# Nanobody mutations against a Glassbacteria transposase IS200-like protein

The target is the transposase IS200-like domain-containing protein from Candidatus Glassbacteria.

Target sequence: MIESYKDLRHRRSLRLPDYDYTAPGAYFVTVCTSMSGNNLGIILAGGEMKINLYGKIVREEWLRAAELRENVELDEFVVMPDHLHGIIILNQAGTVPRAPTLESFSKPTSASLPTIIRYFKAAVTRRIRLTGAKLDQKFWQRGYYKHIIRKTEDINLLREYIIYNPLRRSLSEKS

Starting nanobody (VHH), numbered sequentially rather than by an antibody scheme: DVQLVESGGGLVQPGGSLRLSCAASESIEDYILMAWYRQGPGEQRELVAVIIGDDSTDYADSVKGRFTISRDNAKNMVYLLMSNLRPEDTAVYYCNRFNRDPWGQGTQVTVSS

Every binding outcome here is computed from the interface of a predicted structure, and nothing is measured.

## 1. N99Y

Predicted affinity for the N99Y variant goes down relative to the starting design, which serves as the first template. Binder Asn99, in CDR3, has no consistent partner on the target, and with tyrosine there the nanobody cannot be placed reliably. No lost contact explains this, though the bulky ring may disturb the loop that presents its neighbours Phe98 and Arg100. The template keeps Asn99.

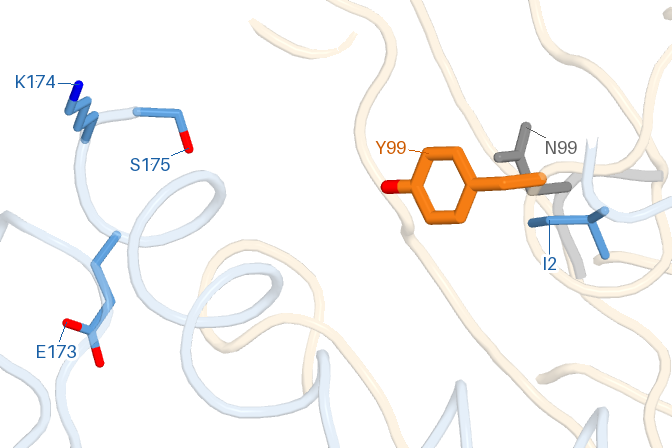
N99Y with target Ile2, Glu173, Lys174 and Ser175, showing the old side chain in gray, the new one in orange and target residues in blue. Here and below, any dashes link polar atoms that lie close in one sampled model; some don't hold up in repeat predictions, and the text doesn't count them.

## 2. D30S

In the D30S variant, modelled recognition of the target is about equal to that of the template. Binder Asp30, in CDR1, only grazes target Asp154, and serine likewise just brushes target Lys151 and Asp154. With so little contact in this pose, the negative charge appears to matter little. The mutation is not carried forward.

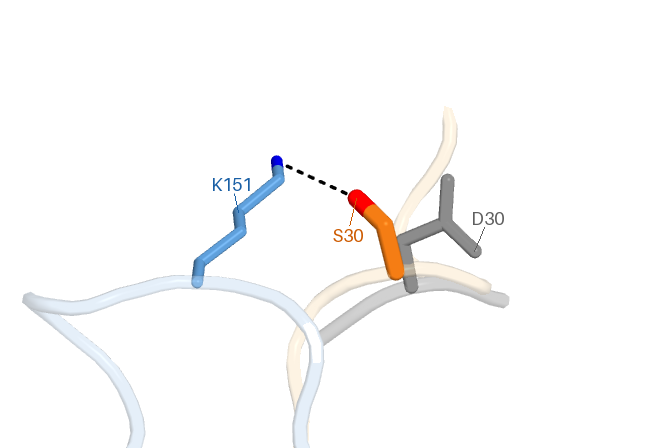
D30S with target Lys151.

## 3. G53S

In the G53S variant, the binder's hold on the target is predicted to be much weaker. Gly53, in CDR2, lies at the edge of contact with target His147, while the serine design has no dependable bound arrangement. The adjacent binder Ile52 makes a backbone hydrogen bond to that histidine, so this stretch may need the small size or backbone freedom of glycine. Gly53 stays.

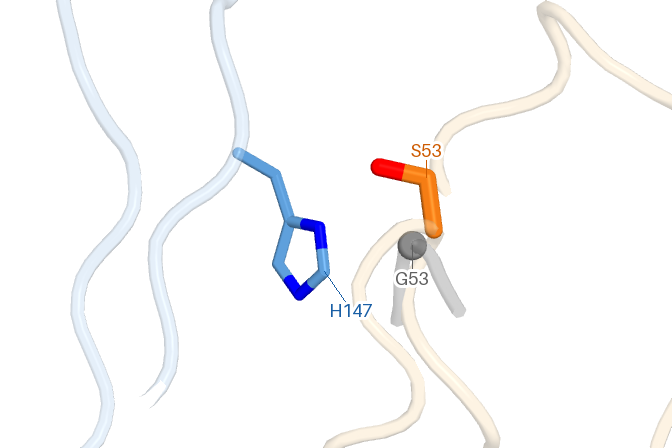
G53S laid onto the template's pose, with target His147.

## 4. R100N

R100N is worth a look, because it severely impairs predicted binding. Binder Arg100, in CDR3, forms a salt bridge with Glu160 on a target helix. Asparagine is shorter and neutral, so it cannot supply that charge pair. This is a plausible cause, although the variant's position on the target is too uncertain to assign new contacts. The template retains Arg100.

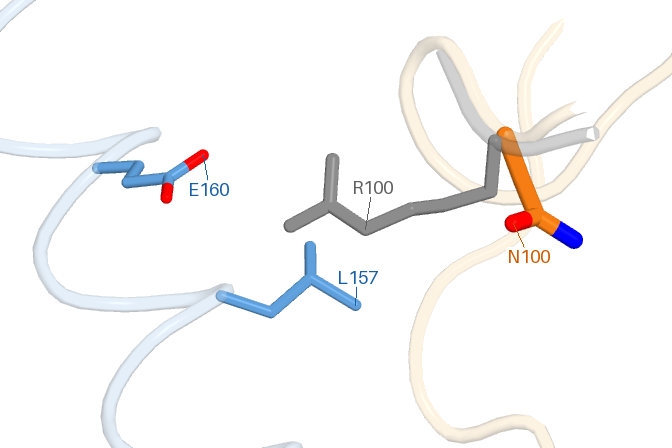
R100N superimposed on the template's pose, with target Leu157 and Glu160.

## 5. S56Y

S56Y seems to enhance computed affinity greatly. Binder Ser56, in CDR2, hydrogen-bonds to target Thr30 and rests against target Tyr145. Tyrosine lies against Thr30, His85 and Tyr145, all on target strands, and hydrogen-bonds to His85. Its ring probably covers this surface more fully than serine can, while still offering a hydroxyl to a polar partner.

The nanobody also shifts. Binder Ile32 gains contact with target Ile149, and binder Asp58 forms a salt bridge with target Arg169. Framework Leu47 moves from target Pro166 and Leu167 to Arg168, while binder Leu33 leaves target Leu157. Some of the benefit may come from this rearrangement. The S56Y design becomes the template.

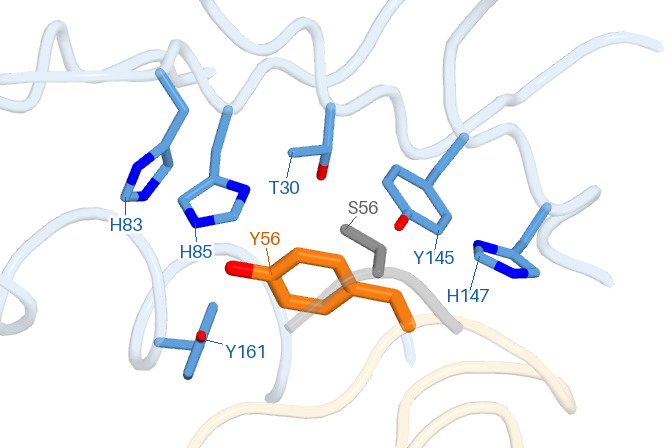
S56Y with target Thr30, His83, His85, Tyr145, His147 and Tyr161.

## 6. R100P

Predicted affinity for the R100P variant goes down sharply. In the template, binder Arg100 leans on target Leu157 as well as pairing with target Glu160. Proline keeps no stable contact, and the binder changes position. Proline may also constrain CDR3, but the similar result with asparagine suggests a shared cause, the loss of a long, positively charged side chain. The template is unchanged.

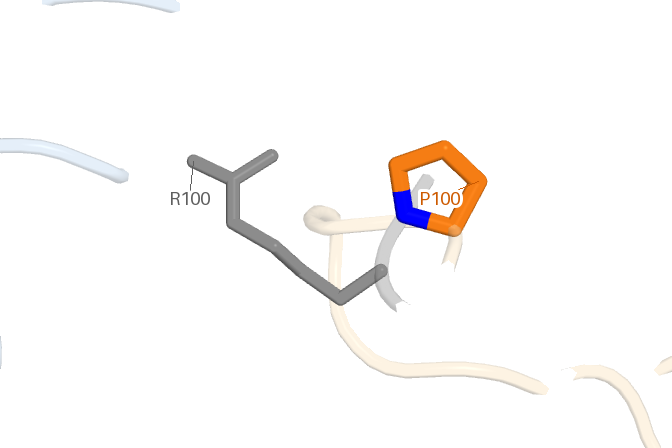
R100P with the earlier binder laid onto the new pose, and no target residue near enough to draw.

## 7. Y56G

In the Y56G variant, modelled recognition of the target is far poorer than in the template. Glycine gives up the tyrosine's contacts with target Thr30, His85 and Tyr145, including the hydrogen bond, and the nanobody moves. Binder Ile32, Ile52 and Asp55 lose their respective contacts with target Ile149, Leu158 and Tyr145.

Binder Leu33 now reaches target Leu157 and Leu158, and binder Asp58 hydrogen-bonds to target His85, but these gains evidently do not compensate. The ring appears to help seat the surrounding interface. Tyr56 is kept.

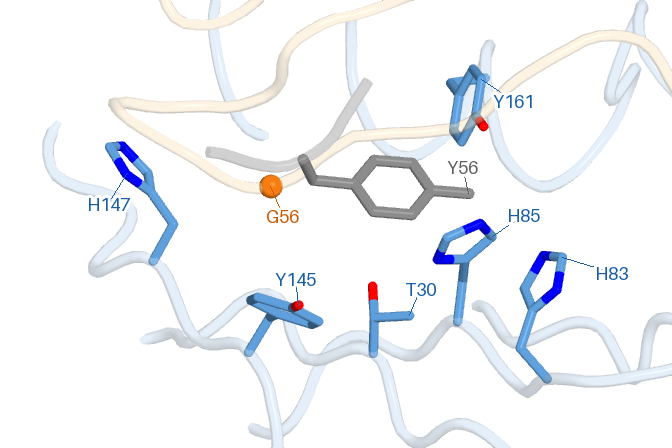
Y56G with target Thr30, His83, His85, Tyr145, His147 and Tyr161.

## 8. F98S

In the F98S variant, the binder's hold on the target is expected to be weaker. Phe98, in CDR3, lays its ring against Glu160 and Tyr161 on a target helix, whereas serine only skims target Leu157 and Glu160. A small polar side chain probably leaves bare the surface that the broad nonpolar ring covers. The template keeps Phe98.

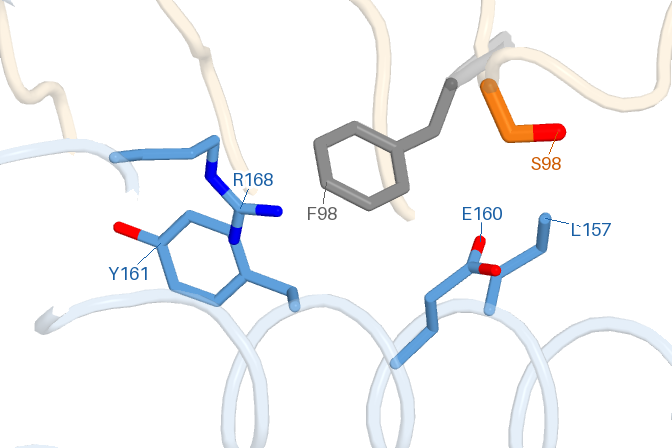
F98S with target Leu157, Glu160, Tyr161 and Arg168.

## 9. L33V

L33V is worth a look, because it greatly impairs modelled binding. Binder Leu33, in CDR1, sits against target Tyr161. Valine contacts target Leu158 instead, and the neighbouring binder Ile32 loses target Ile149. Valine is also hydrophobic, but it is shorter and branches closer to the backbone, which suggests that reach and shape matter here. Leu33 stays.

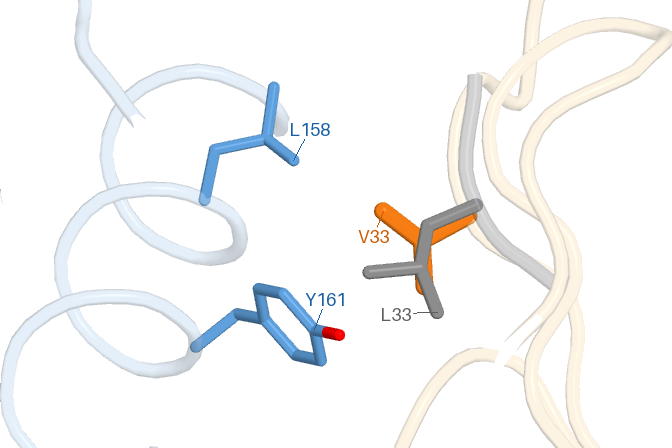
L33V with target Leu158 and Tyr161.

## 10. L33R

L33R seems to diminish predicted affinity drastically. Where binder Leu33 meets the ring of target Tyr161, the arginine design yields no trustworthy placement from which to read contacts. A long, charged side chain is probably a poor match for this largely nonpolar patch. Given the valine result, a mismatch in shape may count as much as the charge. The mutation is dropped.

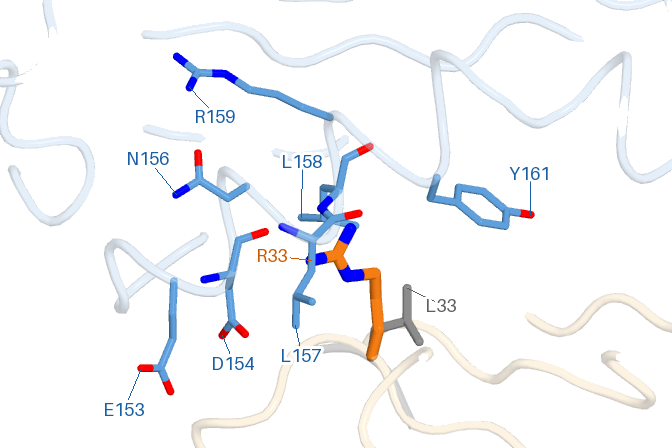
L33R laid onto the template's pose, with target residues including Asp154, Leu157, Leu158 and Tyr161.

## 11. R97G

Predicted affinity for the R97G variant goes down. Binder Arg97, in CDR3, forms salt bridges with target Glu153 and Asp154, while glycine makes only a glancing contact with target Leu157. The likely cost is the loss of a positive partner for this acidic stretch of helix, though glycine may also loosen the loop. The template retains Arg97.

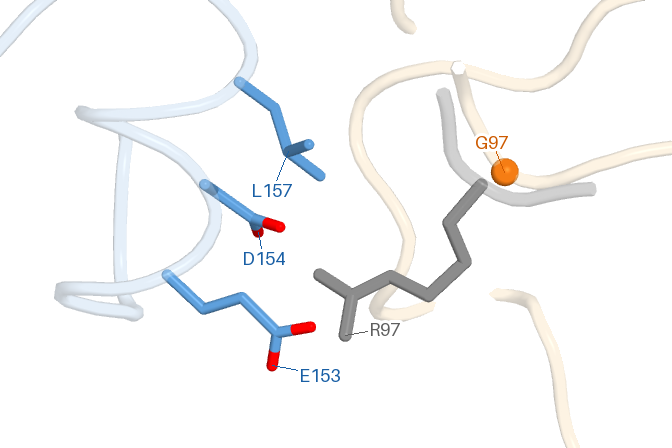
R97G with target Glu153, Asp154 and Leu157.

## 12. Y59L

In the Y59L variant, computed recognition of the target is improved over the template. Binder Tyr59, in CDR2, hardly reaches target Arg169, and leucine has no persistent target contact. Framework Leu47 also loses its contact with target Arg168. The contacts do not explain the gain, which may be an indirect effect on how CDR2 sits. This design, carrying S56Y and Y59L, becomes the template.

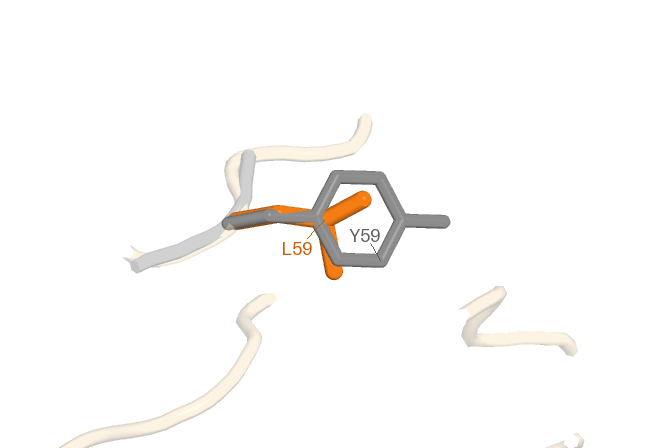
Y59L, with no target residue close enough to draw.

## 13. Y56G with Leu59 present

In the Y56G variant of this template, the binder's predicted hold on the target is much weaker. Binder Tyr56 covers target Thr30, His85 and Tyr145, but glycine retains only a faint contact with Tyr145. As the nanobody repositions, binder Leu33 trades target Tyr161 for Leu158, and target His147 loses its hydrogen bonds with binder Asp55 and the Ile52 backbone. The ring thus appears to support neighbouring contacts with either residue at position 59. Tyr56 stays.

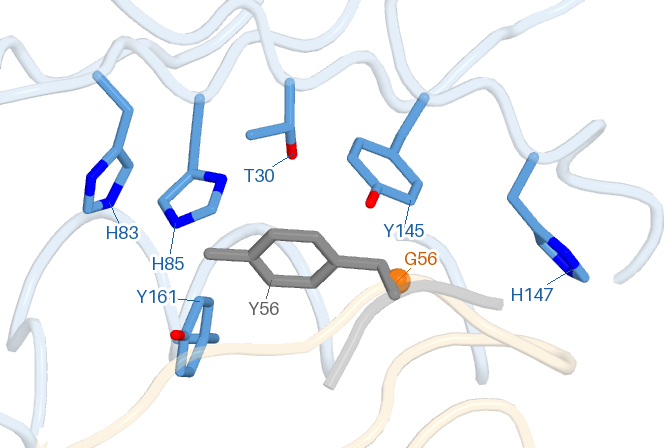
Y56G in the Leu59 template, with target Thr30, His83, His85, Tyr145, His147 and Tyr161.

## 14. G53N

G53N is worth a look, because it sharply impairs computed binding. Asparagine presses against target His147, which binder Gly53 only grazes. However, the backbone hydrogen bond from binder Ile52 to that histidine disappears, as does the contact between binder Phe98 and target Arg168. Together with the serine result, this suggests that a side chain here disrupts the close fit of CDR2, even when it adds a contact of its own. The template keeps Gly53.

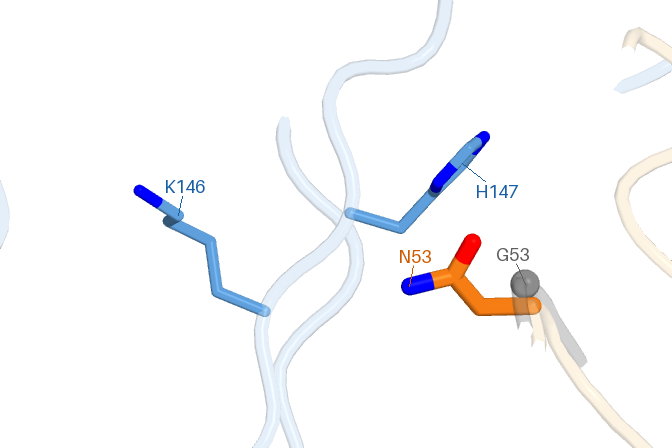
G53N with target Lys146 and His147.

## 15. L33W

L33W seems to diminish modelled affinity greatly. Binder Leu33 rests on target Tyr161, but with tryptophan the complex cannot be predicted with confidence. The large indole may not fit beside the target helix. Smaller, charged and bulkier replacements all fare badly, which points to a need for the particular size and shape of leucine. The mutation is not kept.

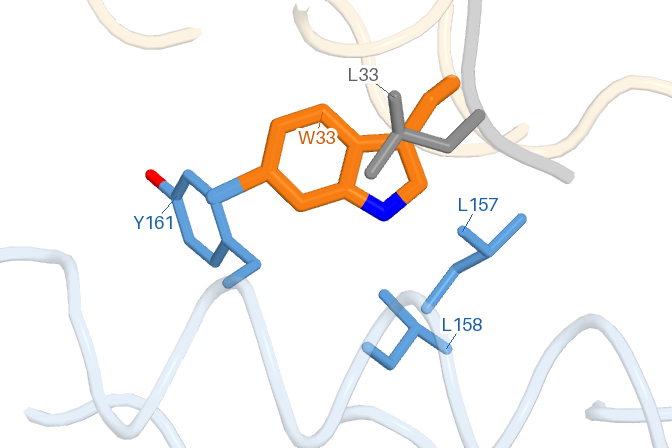
L33W with target Leu157, Leu158 and Tyr161.

## Final design

The best design overall is design 12, which carries S56Y and Y59L. It is predicted to bind far better than the starting nanobody, and its interface is modelled with confidence.

Final sequence: DVQLVESGGGLVQPGGSLRLSCAASESIEDYILMAWYRQGPGEQRELVAVIIGDDYTDLADSVKGRFTISRDNAKNMVYLLMSNLRPEDTAVYYCNRFNRDPWGQGTQVTVSS

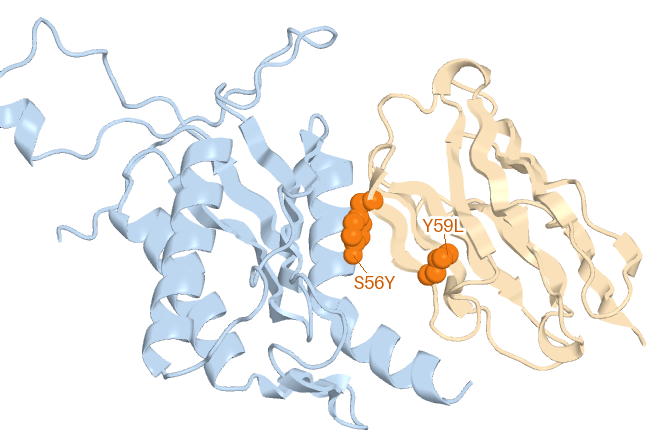
The whole final complex, with the target in pale blue, the binder in pale orange and the mutated side chains Tyr56 and Leu59 as orange spheres.

## What this target wants from a binder

On the target's strands, the predictions favor tyrosine at binder position 56, covering target Thr30, His85 and Tyr145. Nearby, they favor glycine at 53, which probably lets binder Ile52 hold its backbone hydrogen bond to target His147. Ile52 also contacts target Phe28, Leu158 and Tyr161, though no mutation tests it.

Along the target's helical surface, the predictions favor fitted hydrophobic side chains flanked by positive charge. Binder Leu33 and Phe98 both meet target Tyr161, while binder Arg97 pairs with target Glu153 and Asp154, and binder Arg100 with target Glu160.

Leucine is preferred to tyrosine at binder position 59, for no reason visible in the contacts. Position 30 tolerates serine in the starting design, but that may not carry over to the final one, where Asp30 forms a salt bridge with target Arg150.

The binder changes to avoid most, by predicted cost, are removing the ring at 56, adding a side chain at 53, and replacing Leu33 or Arg100. Serine at 98, glycine at 97 and tyrosine at 99 carry smaller but clear predicted penalties.